# Substitutions in a nanobody against an archaeal CBS domain protein

The target is a CBS domain-containing protein from Archaea.

Target sequence: MRLAGVVKVLPTLDLNSTIEDVAKIFTSRGGDAVVVLENQMPVGMLSAFEVLEKIVEGANLDLAVKDLMNHNILIIDGDTNQKDAAEILLDHKHWMAVVTEKGGYKGVVTAGFLVKALI

Starting nanobody, numbered sequentially rather than by an antibody scheme: QVQLQESGGGLVQAGGSLRLSCAASGRTFSIRTMGWYRQAPGKERELVATITRRGATAYADSVRGRFTIARDNAKNTVYLQMNSLNPEDTAVYYCNAGARRGPGGSTESYWGQGTQVTVSS

The two are predicted to dock like this:
């Protein structure tokens, strides 16, 4: 079974989006994370907790997401077998990865989604 | 047990290429997920690329499209081809053999001693 069949599509923003733009996504859609794109390629992620932390610390709301985002994202091709993707996450203790297909963002996969898919 | 030895590091000009090799000793290479990690001064070690026993790969976003991981199970060797290097790639690169569960309990992952890659501007 292909990894692309078990992804969750998170909202996206570009590198120059602001914290305010991200906050609007969280409040309008109830989501907890966004994927940051550059030229349709995932280059980072930003969780609601990370944004909340910056707000509490007094961050400038005009600050761009490229300066705040988590750059340590793992990318797996969507044609990857689901069991291989599970082995990658387990063997490197990553709870999630960003999935791409034909060079573009497809969604994210988590350990929980893979557990459900593989039982 | 597995012993890992990296080679191929060195000094290279920005835009250049290097190929790292990791020779593994031990009987379990062919069943392990192998990986390359790197650690720059003052930073935590981070996963760069990984390859499963079946050949499926994953990459950190910062190297995707520039680095390629490959394995040769007959030679017990994993490679990292590093193209279009930039100064931010400067780090000690470590080979990793992922953890494996076996008879009598679990086994830990194994690490090489590391090889320095320095990219000058």
């Amino acid at each position: 079974m292909r990894l692309a069949g078990v992804v969750k599509v998170l909202p996206t923003l570009d590198l120059n989006s602001t914290i305010e733009d991200v906050a609007k996504i969280f409040t309008s859609r109830g989501g907890d994370a966004v994927v940051v794109l550059e030229n349709q390629m995932p280059v980072g992620m930003l969780s609601a907790f990370e944004v909340l932390e910056k707000i509490v610390e007094g961050a400038n709301l005009d600050l761009a997401v490229k300066d705040l985002m988590n750059h340590n994202i793992l990318i797996i091709d969507g044609d990857t077998n689901q069991k291989d993707a599970a082995e990658i996450l387990l063997d490197h203790k990553h709870w999630m990865a960003v999935v791409t297909e034909k060079g573009g963002y497809k969604g994210v996969v988590t350990a929980g989604f893979l557990v459900k898919a593989l039982i | 047990q597995v012993q890992l030895q990296e080679s191929g590091g060195g000094l290279v000009q920005a835009g250049g290429s290097l190929r790292l090799s990791c020779a593994a000793s031990g009987r379990t290479f062919s069943i392990r997920t192998m990986g390359w990690y790197r650690q720059a001064p003052g930073k935590e070690r981070e996963l760069v690329a990984t390859i499963t026993r079946r050949g499926a790969t994953a990459y950190a976003d910062s190297v995707r499209g520039r680095f390629t991981i490959a394995r040769d199970n007959a030679k017990n060797t994993v490679y990292l081809q590093m193209n279009s290097l930039n100064p931010e790639d400067t780090a000690v690169y470590y080979c990793n053999a992922g953890a494996r569960r076996g008879p009598g309990g679990s086994t830990e992952s194994y690490w090489g001693q590391g090889t320095q890659v320095t990219v000058s501007s």

All structures and outcomes here are computed, so treat them as likely but unverified by measurement.

## Round 1: Arg54Tyr, Ala58Glu, Tyr59Phe

Arg54Tyr, Ala58Glu and Tyr59Phe, all in the binder's CDR2, rank far worse than the starting design, which remains the incumbent.

Originally, Arg54 forms a salt bridge with the target's Asp84, Ala58 sits against its Leu74, Ile76 and Ile88, and Tyr59 makes a backbone-to-backbone hydrogen bond with its Ile75. The variant has no reliable pose, so its contacts are unknown. Losing the charge pair and pushing a carboxylate into a hydrophobic patch are both plausible costs.

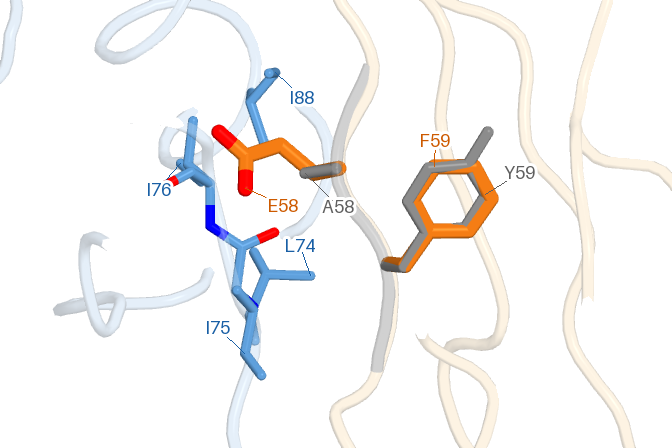
Ala58Glu and Tyr59Phe overlaid on the earlier pose near Leu74, Ile75, Ile76 and Ile88, with old side chains gray, new ones orange and target residues blue. The close-ups each come from a single predicted structure, whose polar contacts are dashed; a bond that most other predictions lack is treated as absent in the text.

## Round 2: Thr52Ser, Ala58Ser, Tyr59Asp

Combining Thr52Ser, Ala58Ser and Tyr59Asp is computed to be very unfavorable, and the set is dropped.

The binder's Thr52 hydrogen-bonds to the target's Asp84 and touches Ile88. Serine keeps the hydroxyl but lacks the methyl, while Ser58 adds polarity to a nonpolar spot and Asp59 replaces a ring with a charge. With no dependable pose, the blame cannot be divided.

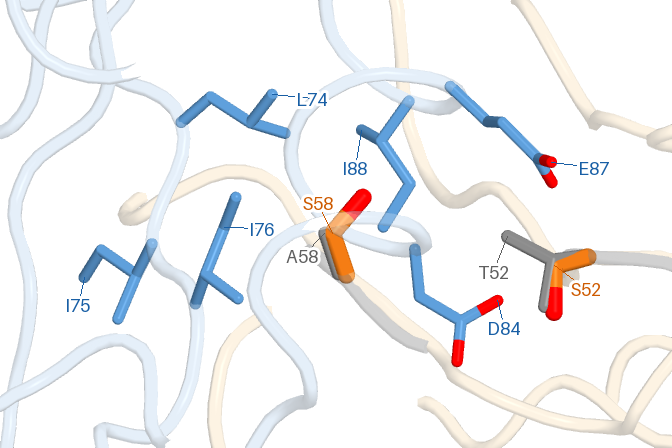
Ala58Ser and Thr52Ser on the earlier pose, with target Leu74, Ile76, Asp84 and Ile88.

## Round 3: Arg54Leu

Arg54Leu alone is predicted to weaken binding sharply, so the incumbent stands.

Leucine cannot reproduce the arginine's salt bridge to the target's Asp84, and the model no longer places the nanobody with confidence. The starting design probably leans heavily on that contact.

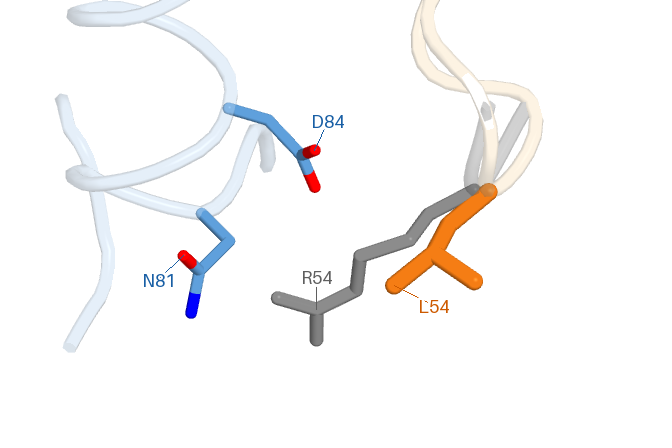
Arg54Leu superimposed on the earlier pose beside target Asn81 and Asp84.

## Round 4: Ala58Phe

With Ala58Phe, the design underperforms badly in silico and is discarded.

A larger hydrophobe might seem a good match for the target's Leu74, Ile76 and Ile88, but the alanine methyl already reaches them. No convincing complex emerges, and the likely reason is that a phenyl ring has no room.

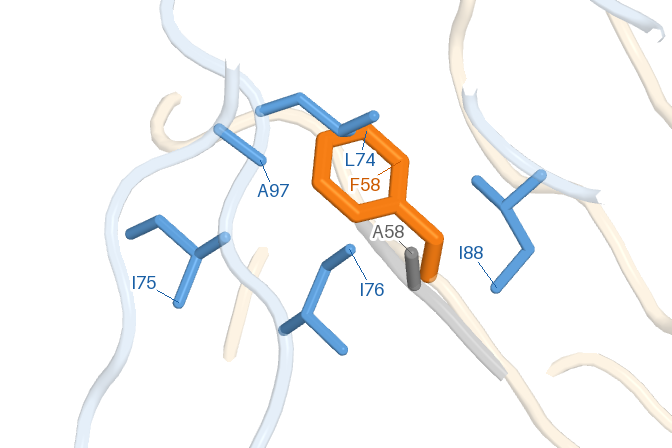
Ala58Phe laid onto the earlier pose among target Leu74, Ile75, Ile76 and Ile88.

## Round 5: Thr33Lys

Thr33Lys, in the binder's CDR1, ranks far worse and is not kept.

Thr33 rests against the target's Asp91 and hydrogen-bonds to it. Lysine offers a complementary charge, yet the pose becomes uncertain. Presumably a short hydroxyl side chain fits this close contact in a way that a long, flexible amine cannot.

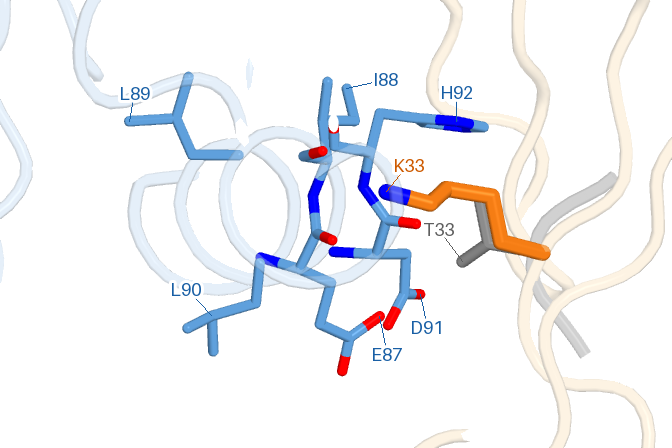
Thr33Lys on the earlier pose, near target Glu87, Ile88, Asp91 and His92.

## Round 6: Thr50Glu, Ala58Ser, Tyr59Glu

The computed effect of Thr50Glu, Ala58Ser and Tyr59Glu is strongly unfavorable, leaving the incumbent unchanged.

The binder's Thr50 uses both sides of its chemistry, leaning on the target's Ile88 and His92 while hydrogen-bonding to the histidine. The variant cannot be placed reliably. Adding glutamates opposite an already acidic helix may hurt, as may a hydroxyl at 58.

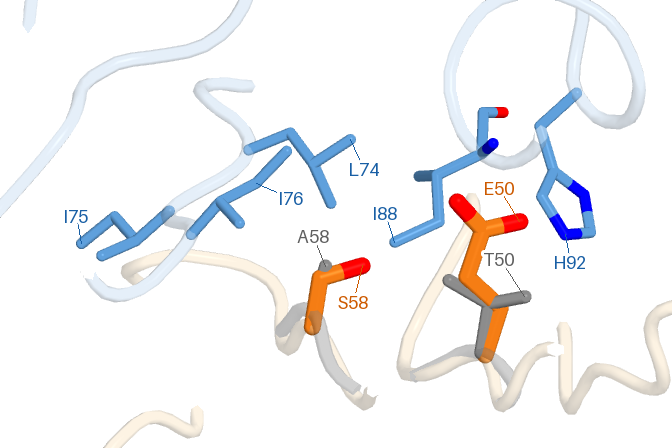
Ala58Ser and Thr50Glu overlaid on the earlier pose, with target Leu74, Ile76, Ile88 and His92.

## Round 7: Arg54Val, Ala58Ile, Ala99Tyr

Together, Arg54Val, Ala58Ile and Ala99Tyr rank far below the incumbent and are set aside.

Valine gives up the charge that pairs with the target's Asp84, and isoleucine adds bulk at 58. Ala99, in the binder's CDR3, only grazes Asp91. There is no trustworthy pose, and since the other positions have already proved sensitive, we learn little about Tyr99.

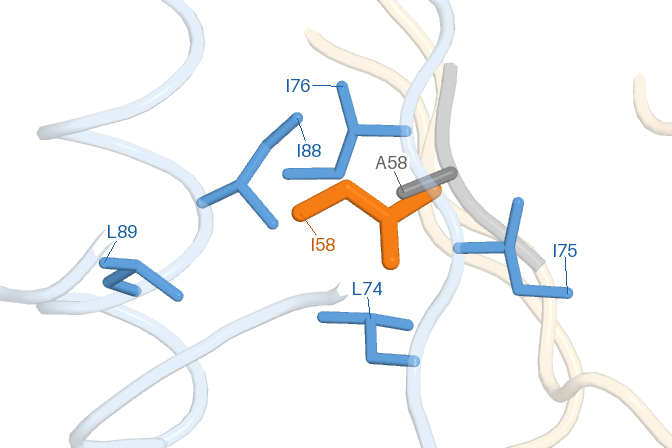
Ala58Ile on the earlier pose, facing target Leu74, Ile76, Ile88 and Leu89.

## Round 8: Thr52Lys

Thr52Lys is predicted to weaken binding greatly, and the starting design stays in place.

Threonine lies directly against the target's Asp84 and Ile88, whereas the lysine variant finds no settled pose. As at position 33, a nearby aspartate does not guarantee that lysine helps, probably because the side chain is too long for the gap.

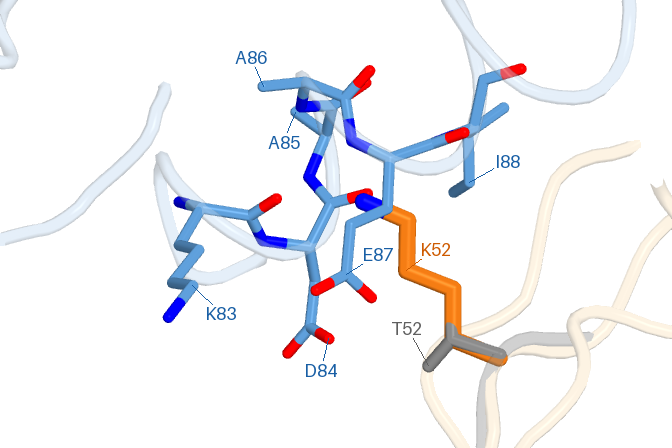
Thr52Lys superimposed on the earlier pose, next to target Asp84, Glu87 and Ile88.

## Round 9: Thr52Asn, Arg54Phe, Thr57Ser

A design carrying Thr52Asn, Arg54Phe and Thr57Ser outperforms the start in silico and becomes the incumbent.

Asn52 keeps the hydrogen bond to the target's Asp84 and adds one to Glu87, though it no longer touches Ile88. Phe54 lies against Asp84 without a salt bridge, and Ser57, like the threonine, only brushes Ile76 and Ile88. In the binder's CDR1, Arg32 gains a salt bridge to Asp91, while Thr33 gains contact with Ile88 and a backbone hydrogen bond to Asp91.

The richer polar network may explain the gain, but no substitution is tested alone. The salt bridge at 54 is evidently dispensable in this setting.

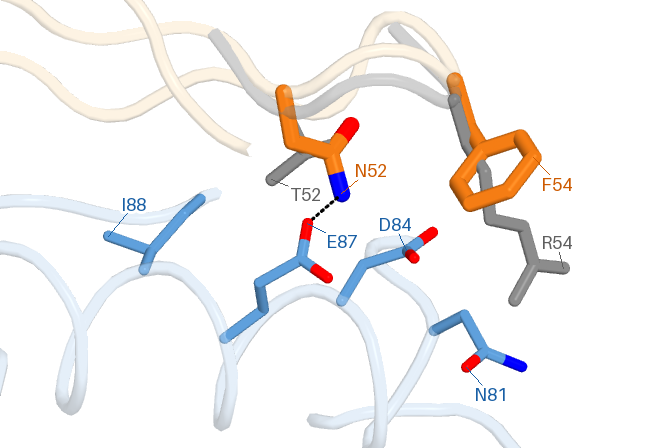
Thr52Asn and Arg54Phe with target Asn81, Asp84, Glu87 and Ile88.

## Round 10: Arg32Pro, Thr33Ile, Arg53Thr

Arg32Pro, Thr33Ile and Arg53Thr are computed to be highly unfavorable as a group, and none is retained.

In the incumbent, the binder's Arg32 and Thr33 hold the target's Asp91, and Arg53 pairs with Glu87. The variant removes both positive charges and the hydroxyl, and proline may also distort CDR1. Any of these could account for the lack of a credible pose.

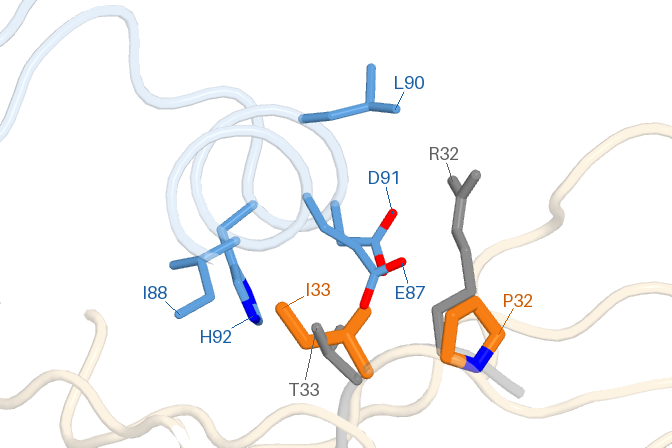
Thr33Ile and Arg32Pro laid onto the earlier pose near target Glu87, Ile88 and Asp91.

## Round 11: Phe54Arg

Phe54Arg is predicted to strengthen binding, and this design takes over as incumbent.

The restored arginine still lies against the target's Asp84 and recovers the salt bridge, although the binder's Arg53 loses its own to Glu87. This single substitution shows that arginine suits the site better than phenylalanine, most likely through charge pairing. Round 9 therefore appears to gain in spite of Phe54.

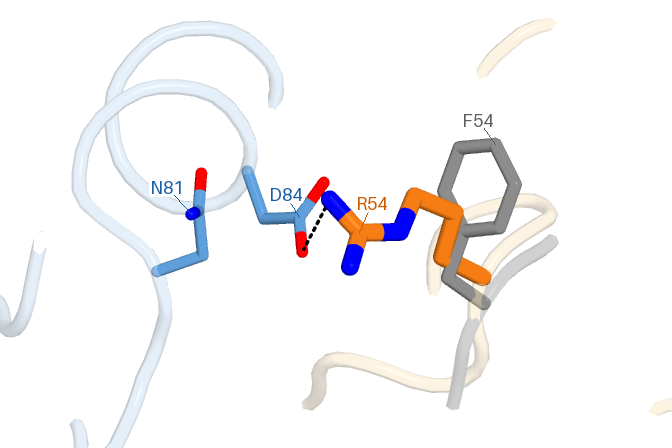
Phe54Arg beside target Asn81 and Asp84.

## Round 12: Arg32Met, Thr33Asn, Ser57Phe

The variant with Arg32Met, Thr33Asn and Ser57Phe ranks worse and is not carried forward.

Met32 makes no lasting contact, so the salt bridge to the target's Asp91 disappears. Asn33 hydrogen-bonds to Glu87 and Asp91 but lacks threonine's Ile88 contact and backbone hydrogen bond. Phe57 stays marginal despite its size. The binder's Arg53 regains Glu87, while Asn52 and Arg54 sit less closely against Asp84. The new polar contacts apparently do not make up for the losses.

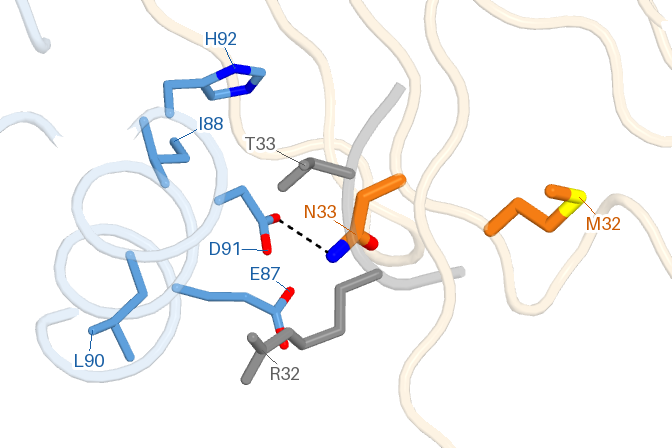
Thr33Asn and Arg32Met with target Glu87, Ile88, Asp91 and His92.

## Round 13: Gly98Lys

Gly98Lys, in the binder's CDR3, underperforms by a wide margin in silico, so the round 11 design stands.

Glycine makes only glancing contact with the target's Asp91, and the lysine variant has no well-defined pose. The contacts do not explain so large an effect. The loop may need glycine's small size or backbone freedom.

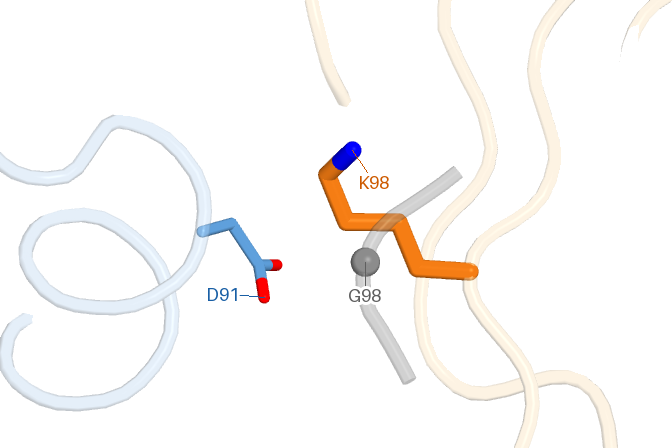
Gly98Lys near target Asp91.

## Round 14: Thr33Asn

On its own, Thr33Asn ranks far worse and is rejected.

Asn33 still touches the target's Asp91 but loses the hydrogen bonds to it and the contact with Ile88. The binder's Arg32 also packs less closely on Asp91, and framework Leu47 comes away from Leu74 and His94. Threonine thus seems to help seat the wider interface. Asn33 does form hydrogen bonds in round 12, where the drop is smaller, so its behavior appears to depend on the other substitutions.

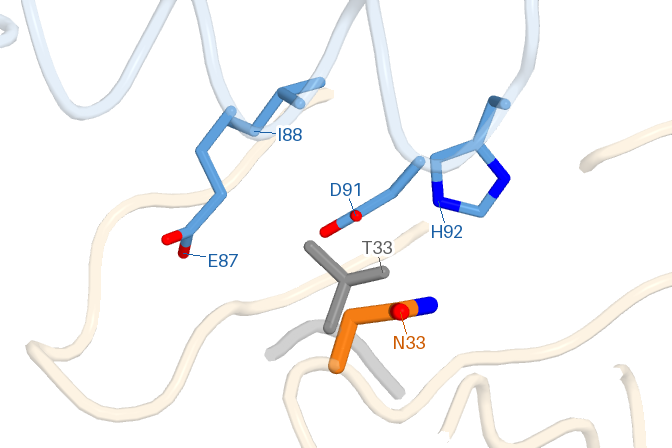
Thr33Asn with target Glu87, Ile88, Asp91 and His92.

## Round 15: Thr50Asn, Ala58Ile, Gly98Tyr

A large weakening of binding is predicted for Thr50Asn, Ala58Ile and Gly98Tyr, and the incumbent stays.

These substitutions alter the binder's contact with the target's Ile88 and His92, enlarge the residue facing Leu74 and Ile76, and put a ring in place of the CDR3 glycine. Crowding is a reasonable guess, but without a reliable pose no single cause can be identified.

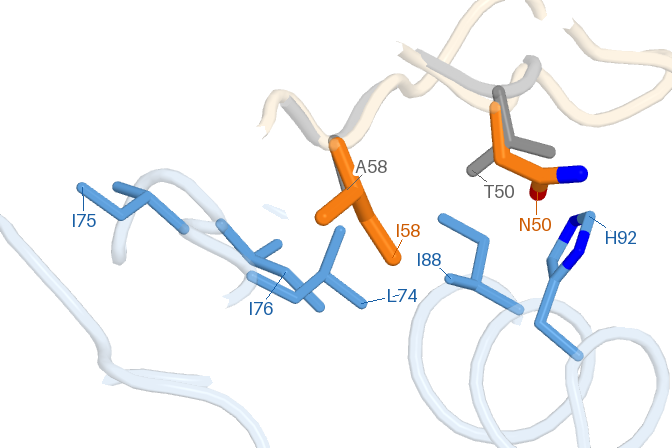
Ala58Ile and Thr50Asn on the earlier pose, with target Leu74, Ile76, Ile88 and His92.

## Round 16: Met34Phe

Met34Phe, in the binder's CDR1, is computed to be roughly neutral and is not adopted.

Methionine has no consistent target contact, and phenylalanine only just reaches the target's His92. Neighboring Thr33 loses its backbone hydrogen bond to Asp91 with little apparent cost. Position 34 usually faces the nanobody core, which would fit the small effect.

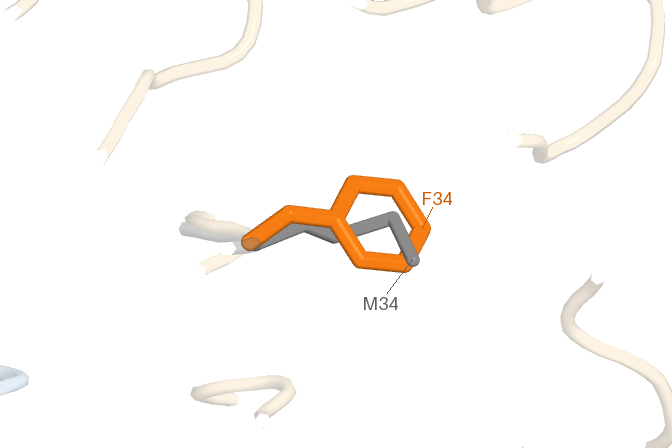
Met34Phe, with no target residue close enough to be drawn.

## The resulting design

The best design overall comes from round 11: QVQLQESGGGLVQAGGSLRLSCAASGRTFSIRTMGWYRQAPGKERELVATINRRGASAYADSVRGRFTIARDNAKNTVYLQMNSLNPEDTAVYYCNAGARRGPGGSTESYWGQGTQVTVSS

It ranks far better than the start and has a confidently predicted interface. Because position 54 returns to arginine, it differs only by Thr52Asn and Thr57Ser. The new hydrogen bond makes Asn52 the likelier contributor, but the two are never separated.

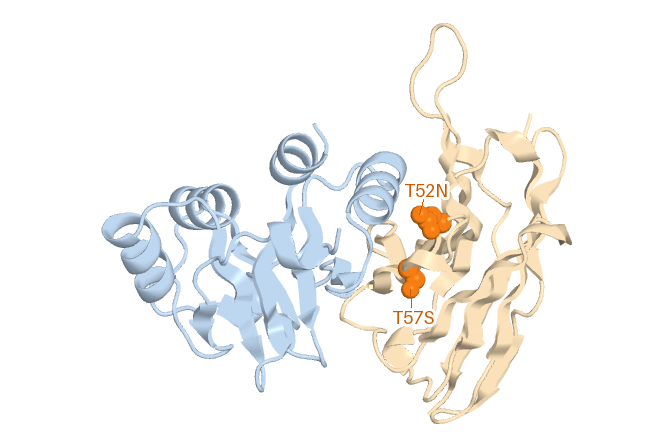
The whole final complex, with the target pale blue, the binder pale orange and side chains that differ from the start as orange spheres.

## What this target wants from a binder

Along the target's acidic helix, the predictions favor short polar side chains up close and arginines at the flanks. On the binder, that means Arg54 for Asp84, Asn52 for Asp84 and Glu87, and Arg32 with Thr33 for Asp91. Single substitutions directly support Thr33 and Arg54.

The target's hydrophobic Leu74, Ile76 and Ile88 appear to want a small nonpolar partner, supplied by Ala58. Next to them, the target's His92 hydrogen-bonds with the binder's Thr50 and Tyr37 and lies against Leu47.

The target's strand region is held largely through backbone hydrogen bonds, from binder Tyr59 to Ile75 and binder Asp61 to Ile73, while binder Arg64 rests on Met41 and Ile75. Framework residues thus carry a real share of the modelled interface, although they are never varied here.

The predictions disfavor lysine at binder positions 33, 52 and 98 despite the nearby acids, along with asparagine at 33, leucine or phenylalanine at 54, and phenylalanine at 58. Other replacements at 58, and those at 50 and 59, fare poorly too, but are tested only in combinations. Against this target, matching charge or hydrophobicity seems to pay only when the side chain also fits the space.